The target was the C-type lysozyme inhibitor domain-containing protein from Thiolapillus brandeum.

Target sequence: MIRKGLPILALAALMGGCSAMPPARQIHYRCDNDYPLRVELDGQQARIHLHDRTLVLPRRPDMKGERYVSDDRQQLFLRKGDQAVLAVSAGHGILRCTEVP

Starting nanobody, numbered sequentially along the chain: QVQLVESGGGVVQPGRSLRLSCAASGSTSSIKVMGWYRQAPGKQRELVASIDIDLELLNYADSVKGRFTISRDNSKNTMYLQMNSLKPEDTAVYYCYAILGDGNPFKKTEEKKYWGQGTQVTVSS

Co-folded model of the target and the binder:
């Protein structure tokens, strides 16, 4: 009974009953120069999908909106209502964005 | 209208440290960005570091990352540049600057830039 492969069935049932949960929210923005931006928010961090990479920024409390910032404070995603700003590299400009349906 | 006064420049040996200060007065509640530029003889003025106050965002030139740290004391309207591991190529006049804005980070507004008089930093043996 105990050594007859029943553990494989129990393991399969657990694995078969669970799948990875998707991120909580997906939001699309149109930014300066019509740059498209796709962002995933899970309450703890923002995943920001750029054409060449994905940024993962932890959430920080902010009185003026939802603020997501790198530990070195050089990368930022800030949103309030349908507006957002993104800074991805030191010395580069701020990208201003508006949510799209 | 903002006035900016730098202090802390001087002559130091390579590998040593300096701390620059910039005190702001006037319409300081309208300051959106504070930072430092530098200009070496025969070169163009270049950004060293800045703070966007509303976004709490830091910027550093690649040449100073890991060696320089910018910080701000809100209660005193004073900005600092801690310069560690100084090199001869850091020799320049360092200028404090400020940009005023309307406090809305989501809106691009006219930005008027204000400059201090500059403070000399010389790194030589």
């Amino acid at each position: 009974m105990i050594r007859k492969g029943l553990p494989i069935l129990a393991l399969a049932a657990l694995m078969g009953g669970c799948s990875a949960m998707p991120p909580a929210r997906q939001i699309h923005y149109r930014c300066d120069n019509d740059y498209p931006l796709r962002v995933e928010l899970d309450g703890q961090q923002a995943r920001i999908h750029l054409h060449d990479r994905t940024l993962v920024l932890p959430r920080r409390p902010d009185m003026k909106g939802e603020r997501y910032v790198s530990d070195d404070r050089q990368q930022l995603f800030l949103r309030k209502g349908d507006q957002a700003v993104l800074a991805v590299s030191a010395g580069h400009g701020i990208l201003r964005c508006t949510e799209v349906p | 209208q903002v006035q900016l006064v730098e202090s802390g420049g001087g002559v130091v040996q390579p590998g040593r440290s300096l701390r620059l200060s910039c005190a702001a007065s006037g319409s300081t509640s309208s300051i959106k960005v504070m930072g430092w530029y530098r200009q070496a003889p025969g070169k163009q003025r270049e950004l060293v570091a800045s703070i966007d106050i509303d976004l709490e965002l830091l910027n550093y030139a690649d040449s100073v990352k890991g060696r320089f740290t910018i910080s701000r004391d809100n209660s005193k309207n004073t900005m600092y540049l801690q310069m560690n591991s100084l090199k001869p190529e850091d020799t320049a006049v360092y200028y404090c600057y400020a940009i005023l804005g309307d406090g809305n980070p989501f809106k691009k507004t006219e930005e008027k830039k204000y400059w201090g008089q500059g403070t000399q930093v010389t790194v030589s043996s």

All structures and binding outcomes here were computational predictions, not measurements.

## Round 1: Leu57Phe, Asn59Tyr

Leu57Phe with Asn59Tyr likely made the binder far looser than the starting design, the first incumbent. In the binder's CDR2, Leu57 had rested against target Gln74 and Gln75, and Asn59 against target Ala90. With both enlarged to aromatic rings, no reliable complex was predicted. Crowding was a possible cause, but neither mutation could be blamed alone.

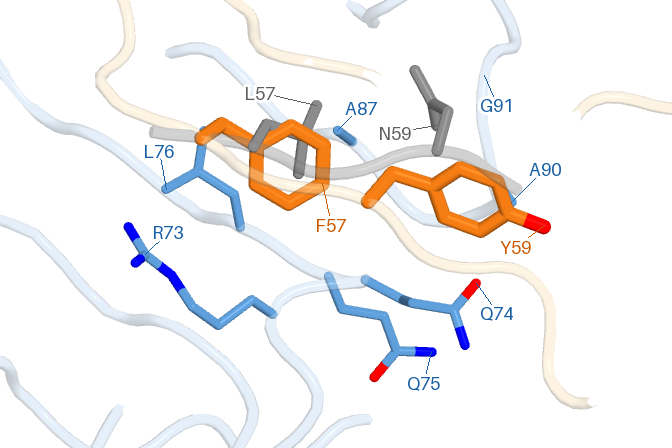
Leu57Phe and Asn59Tyr near target Gln74, Gln75 and Ala90, with old side chains gray, new ones orange and target residues blue. Here and below, any dashes link polar atoms that lie close in one sampled model; only those that persist from model to model count as bonds in the text.

## Round 2: Leu58Tyr, Lys107Arg

Carrying Leu58Tyr and Lys107Arg, the binder was predicted to bind much worse than the incumbent. CDR2's Leu58 had lain against target Arg73 and shared a backbone hydrogen bond with it, while CDR3's Lys107 only grazed target Arg96. The variant's placement was uncertain, leaving the loss unexplained.

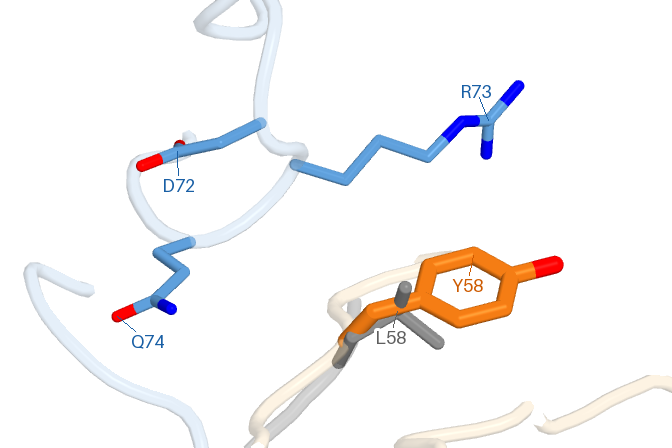
Leu58Tyr beside target Asp72, Arg73 and Gln74.

## Round 3: Glu56Gln, Phe106Asp

The Glu56Gln/Phe106Asp variant's predicted affinity fell sharply, and no dependable binding mode emerged. CDR2's Glu56 had bonded to target Arg67 through its backbone, which glutamine could also do. CDR3's Phe106 had nestled among target Leu78, Arg79, Lys80, Gln83, Ala84 and Val85. Putting a small, charged group into that partly hydrophobic patch seemed the likelier problem.

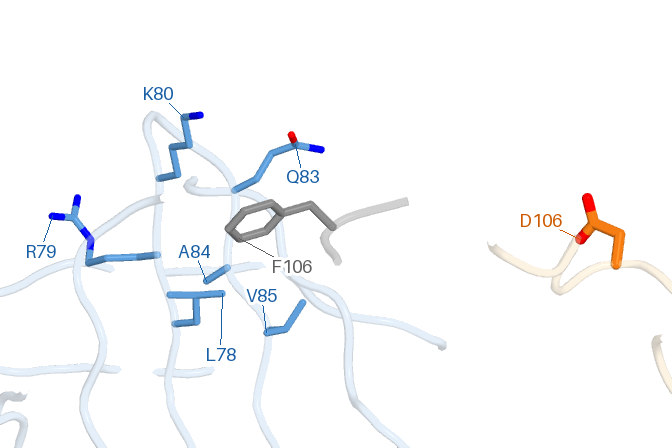
Phe106Asp overlaid on the earlier pose, with target Leu78, Lys80 and Val85.

## Round 4: Phe106Ala, Lys108Met

Introducing Phe106Ala and Lys108Met greatly lowered the computed affinity, leaving no credible complex. Alanine's methyl group could hardly cover the patch that the ring had occupied. However, CDR3's Lys108 had leaned on target Arg96, so its replacement might also have mattered.

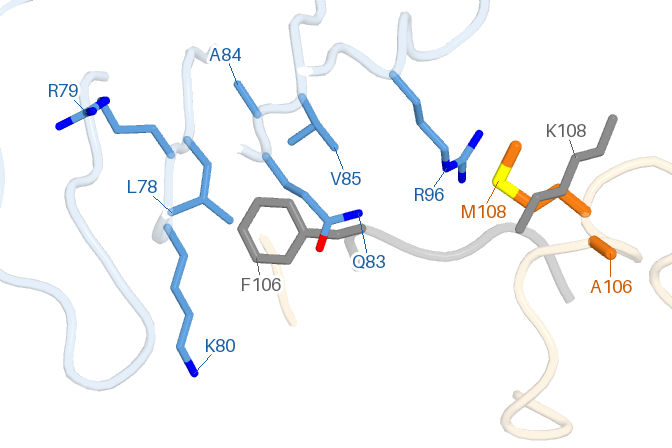
Phe106Ala and Lys108Met overlaid on the earlier pose, near target Leu78, Val85 and Arg96.

## Round 5: Leu57Tyr

The Leu57Tyr variant seemed, in the model, to bind more strongly than the incumbent, and replaced it. The tyrosine kept leucine's contact with target Gln74, gave up Gln75, and reached Ala87, Val88, Ser89 and Ile94. It also hydrogen-bonded to the backbone of Val88 and Ser89. A broad ring with a polar tip apparently suited this mix of hydrophobic side chains and accessible backbone.

Elsewhere in the binder, Asp54 gained a backbone hydrogen bond to target Arg67, Leu55 reached Val85, and Asn59 bonded to Ser89. Binder Lys108 slipped away from Arg96.

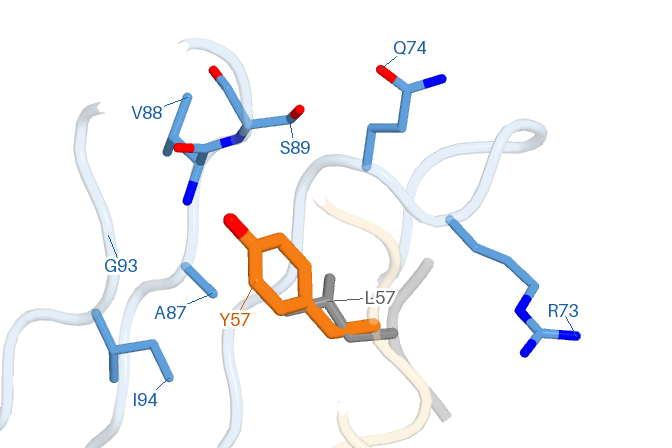
Leu57Tyr among target Gln74, Ala87, Val88, Ser89 and Ile94.

## Round 6: Glu56Ser, Tyr57Gln

Introducing Glu56Ser and Tyr57Gln was expected to lower binding drastically, and the variant could not be placed with confidence. In the incumbent, Glu56 lay against target Met63, which serine might have been too short to reach. Glutamine at 57 could still form hydrogen bonds but lacked the ring's packing surface. Either change might have contributed.

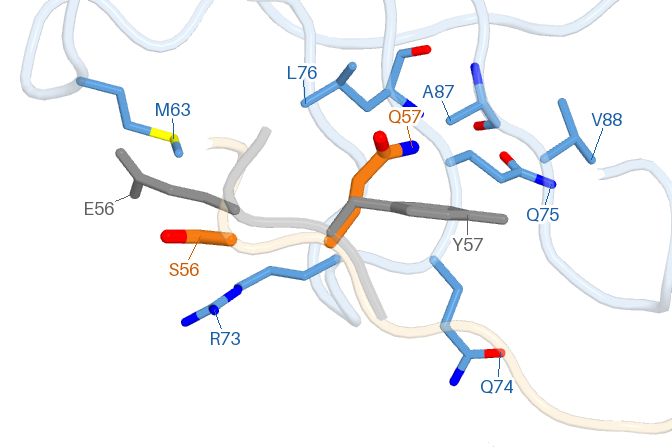
Glu56Ser and Tyr57Gln overlaid on the earlier pose, near target Met63, Gln74 and Val88.

## Round 7: Tyr57Val, Phe106Gln

Tyr57Val with Phe106Gln likely made the binder much looser than the incumbent. No trustworthy complex remained once both rings were gone. Valine lacked tyrosine's reach and hydroxyl, and glutamine was probably a poor partner for target Leu78 and Val85.

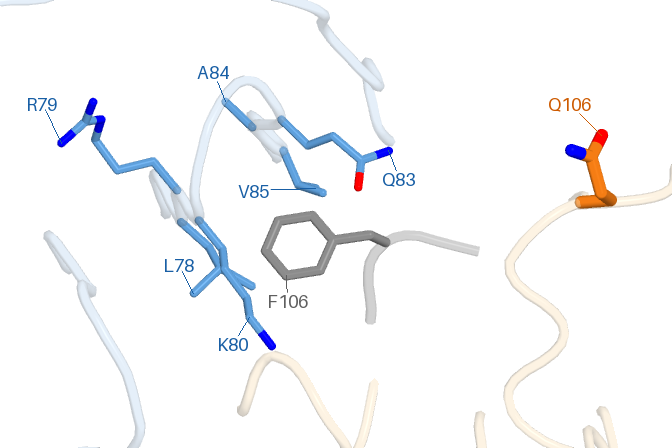
Phe106Gln overlaid on the earlier pose, with target Leu78, Gln83 and Val85.

## Round 8: Phe106Tyr

Carrying Phe106Tyr, the binder was modelled as binding far worse than the incumbent. Phe106 had filled the patch around target Leu78 and Val85, with its backbone bonded to Arg96. One added hydroxyl was enough to leave the binding mode unresolved. This suggested a snug site, where the hydroxyl either clashed or was buried without a partner.

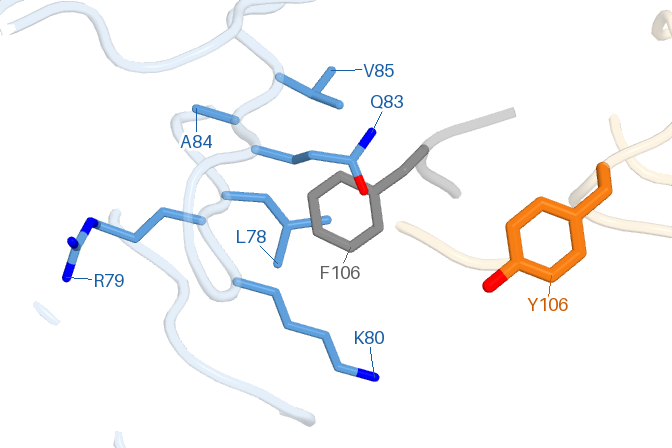
Phe106Tyr overlaid on the earlier pose, with target Leu78, Lys80, Ala84 and Val85.

## Round 9: Tyr57Leu, Thr109Ala

The Tyr57Leu/Thr109Ala variant's predicted affinity decreased. Leucine settled against target Arg73 through Leu76, giving up tyrosine's packing and hydrogen bonds around Val88 and Ser89. Binder Asn59 and framework Tyr60 lost their bonds to Ser89, and Leu55 left Val85. In CDR3, alanine could not keep Thr109's hydrogen bond to target Arg96.

New contacts from binder Asn59 to Ala90 and from Pro105's backbone to Arg96 apparently did not compensate. The result agreed with round 5, although Thr109Ala might have shared the cost.

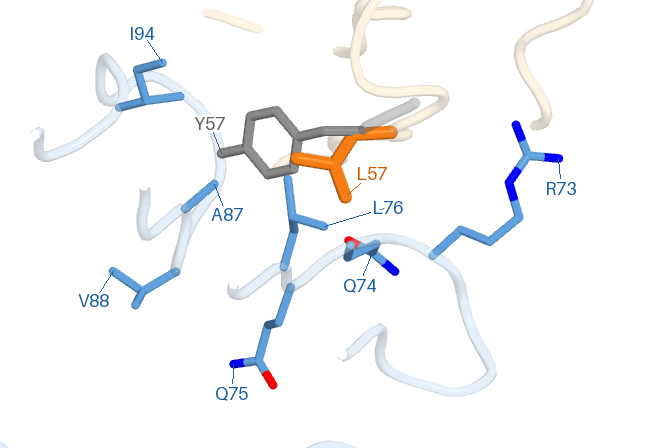
Tyr57Leu among target Arg73, Gln74, Leu76 and Val88.

## Round 10: Tyr57Asn, Lys107Asp

Introducing Tyr57Asn and Lys107Asp lowered the modelled affinity. The short asparagine touched only target Ala90. Binder Asn59 and Tyr60 again lost their bonds to Ser89, and Glu56 left Met63. Asp107 retained the backbone hydrogen bond to target Arg96, and Pro105 gained one, but the reversed charge formed no salt bridge. Losing the ring seemed the more plausible cause.

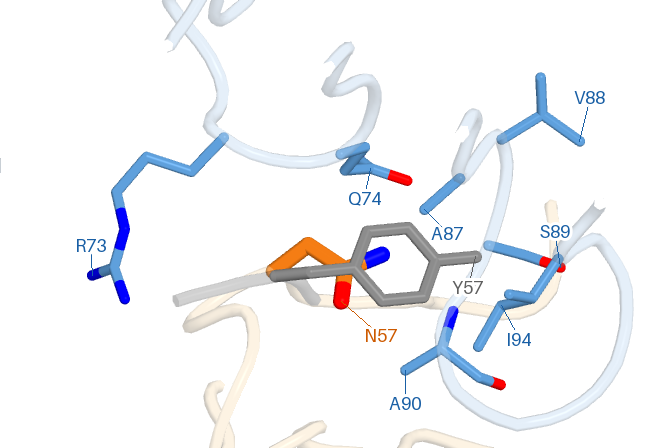
Tyr57Asn near target Gln74, Ser89, Ala90 and Ile94.

## Round 11: Leu55Gln

The Leu55Gln variant appeared, by prediction, to bind far less strongly than the incumbent, with no settled position on the target. CDR2's Leu55 had touched target Val85 and bonded to Arg67 through its backbone. Glutamine offered the same backbone, so the loss probably came from setting a polar amide against a hydrophobic surface.

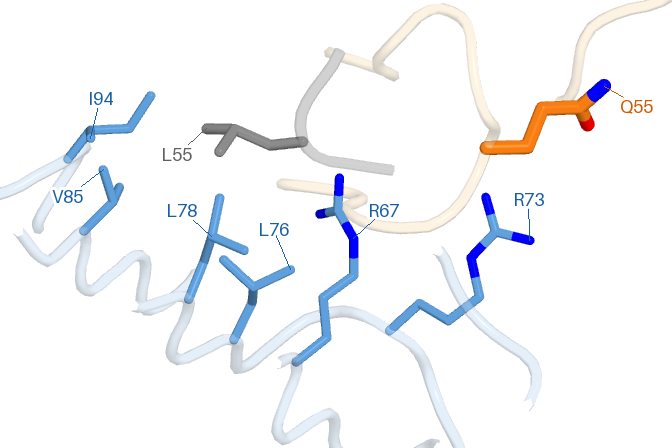
Leu55Gln overlaid on the earlier pose, near target Arg67, Leu76, Val85 and Ile94.

## Round 12: Leu58Pro, Phe106Glu

Introducing Leu58Pro and Phe106Glu was predicted to lower binding steeply, and yielded no convincing complex. Proline lacks an amide hydrogen and restricts the chain, which could have disrupted the backbone pairing with target Arg73. Glutamate replaced the ring at 106 with a charge. Either might have sufficed.

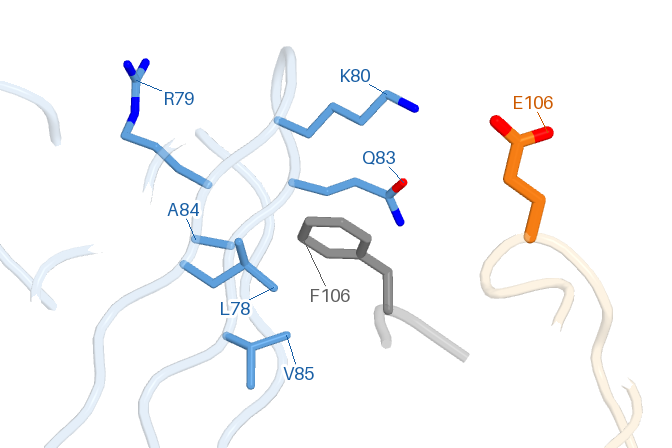
Phe106Glu overlaid on the earlier pose, with target Leu78, Arg79, Lys80 and Val85.

## Round 13: Phe106Glu, Lys108Tyr

Phe106Glu with Lys108Tyr likely made the binder far looser than the incumbent, again without a reliable placement. Lys108 had only brushed target Arg96, so suspicion fell mainly on Phe106Glu. Target Arg79 and Lys80 might have looked inviting to an acid, but Phe106's contacts with them had been packing, which glutamate was ill suited to replace.

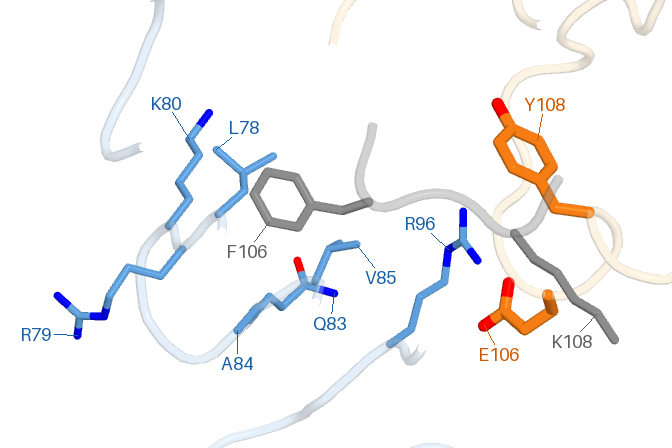
Phe106Glu and Lys108Tyr overlaid on the earlier pose, near target Arg79, Lys80 and Arg96.

## Round 14: Pro105Tyr

Carrying Pro105Tyr, the binder was computed to bind much worse than the incumbent. CDR3's Pro105 had sat against target Leu78, whereas tyrosine made only a backbone hydrogen bond to Arg96. Binder Phe106 also lost Arg79, Leu55 lost Val85, and Glu56 lost Met63. The proline's rigidity may therefore have shaped the loop and helped seat its neighbours.

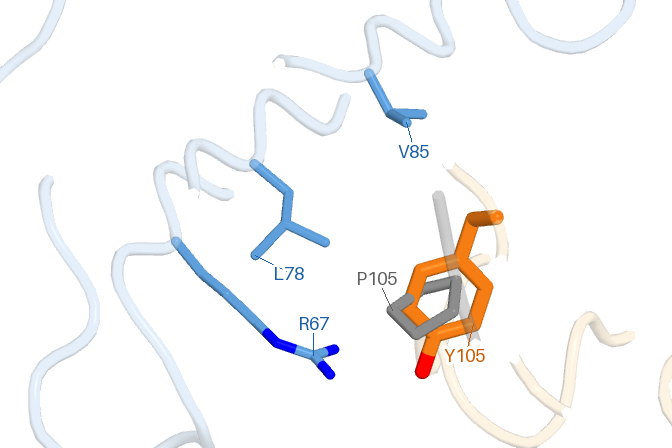
Pro105Tyr near target Arg67, Leu78 and Val85.

## Round 15: Leu58Ile, Lys108Arg

The Leu58Ile/Lys108Arg variant's expected affinity declined. Isoleucine, which branches closer to the backbone, kept the hydrogen bond with target Arg73 but no longer packed against it. Arg108 formed a salt bridge with target Asp32 and pressed against Arg96, bringing like charges together. Binder Thr109 lost its bond to Arg96, and Glu56 left Met63. Repulsion and lost contacts may have outweighed the salt bridge.

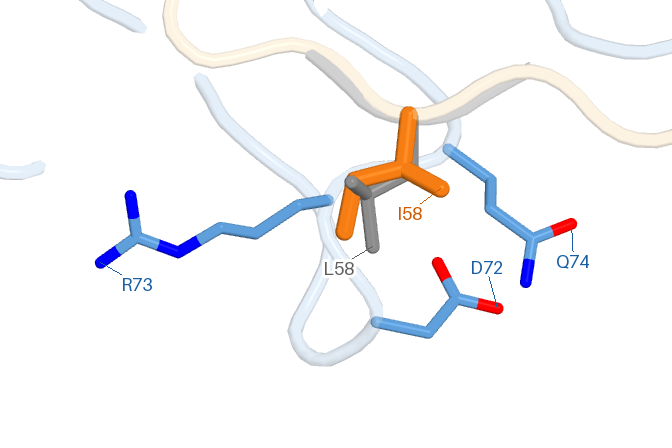
Leu58Ile beside target Asp72, Arg73 and Gln74.

## Round 16: Glu56Met, Tyr57Trp

Introducing Glu56Met and Tyr57Trp raised the predicted affinity, and both were kept. Methionine preserved the contact with target Met63, added packing against Arg67, and bonded to Arg73 through its backbone. Its flexible, nonpolar chain plausibly suited those long side chains.

Tryptophan retained tyrosine's packing partners and extended to target Leu76 and Gly93. It traded the hydrogen bonds to Val88 and Ser89 for one to the backbone of Gln74. Both residues gained packing, so neither could take sole credit.

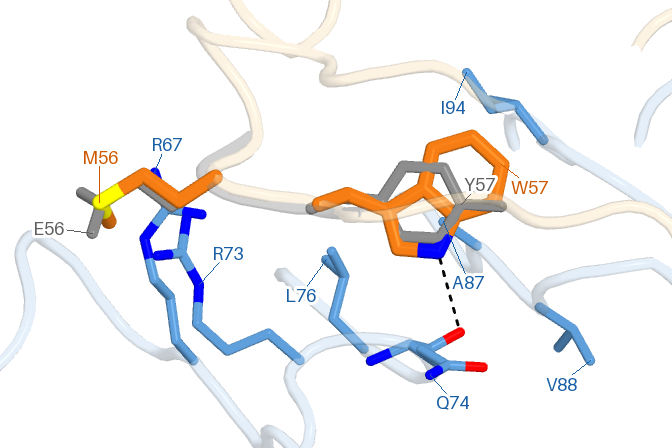
Glu56Met and Tyr57Trp among target Arg67, Gln74, Leu76, Val88 and Ile94.

## The resulting design

The round 16 variant was the best overall. It differed from the start by Glu56Met and Leu57Trp, had a confidently modelled interface, and was predicted to bind far better than the starting design.

Final sequence: QVQLVESGGGVVQPGRSLRLSCAASGSTSSIKVMGWYRQAPGKQRELVASIDIDLMWLNYADSVKGRFTISRDNSKNTMYLQMNSLKPEDTAVYYCYAILGDGNPFKKTEEKKYWGQGTQVTVSS

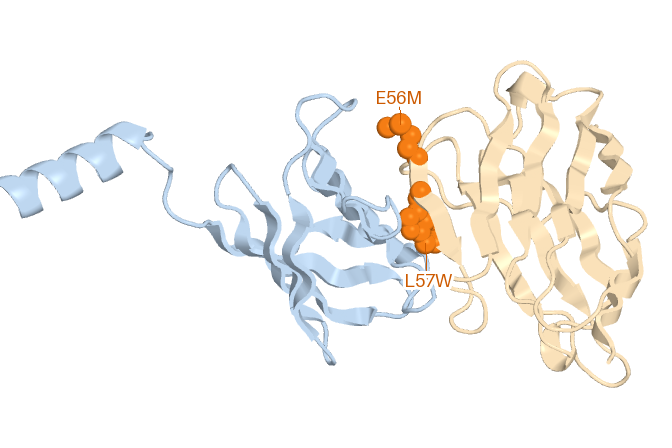
The whole final complex, with the target pale blue, the binder pale orange and the side chains that differ from the start as orange spheres.

## What the target wanted

The predictions favored an interface carried by CDR2 and CDR3. At binder position 57, they preferred a large aromatic able to donate a hydrogen bond, spanning target Gln74, Val88 and Ile94: tyrosine, or tryptophan accompanied by Met56. They favored hydrophobic Leu55 against target Leu76, Val85 and Ile94, and Leu58 paired with Arg73. In CDR3, they favored Pro105 and Phe106 against the Leu78 patch, where even tyrosine fared badly at either position. Hydrogen bonds from binder Asn59 and Tyr60 to target Ser89, and from Thr109 to Arg96, supported these anchors.

The predictions argued against a polar residue at 55 and against replacing Pro105 or Phe106. On the less certain evidence of paired mutations, they also disfavored smaller residues at 57, changes to Leu58, and an arginine at 108 crowding target Arg96.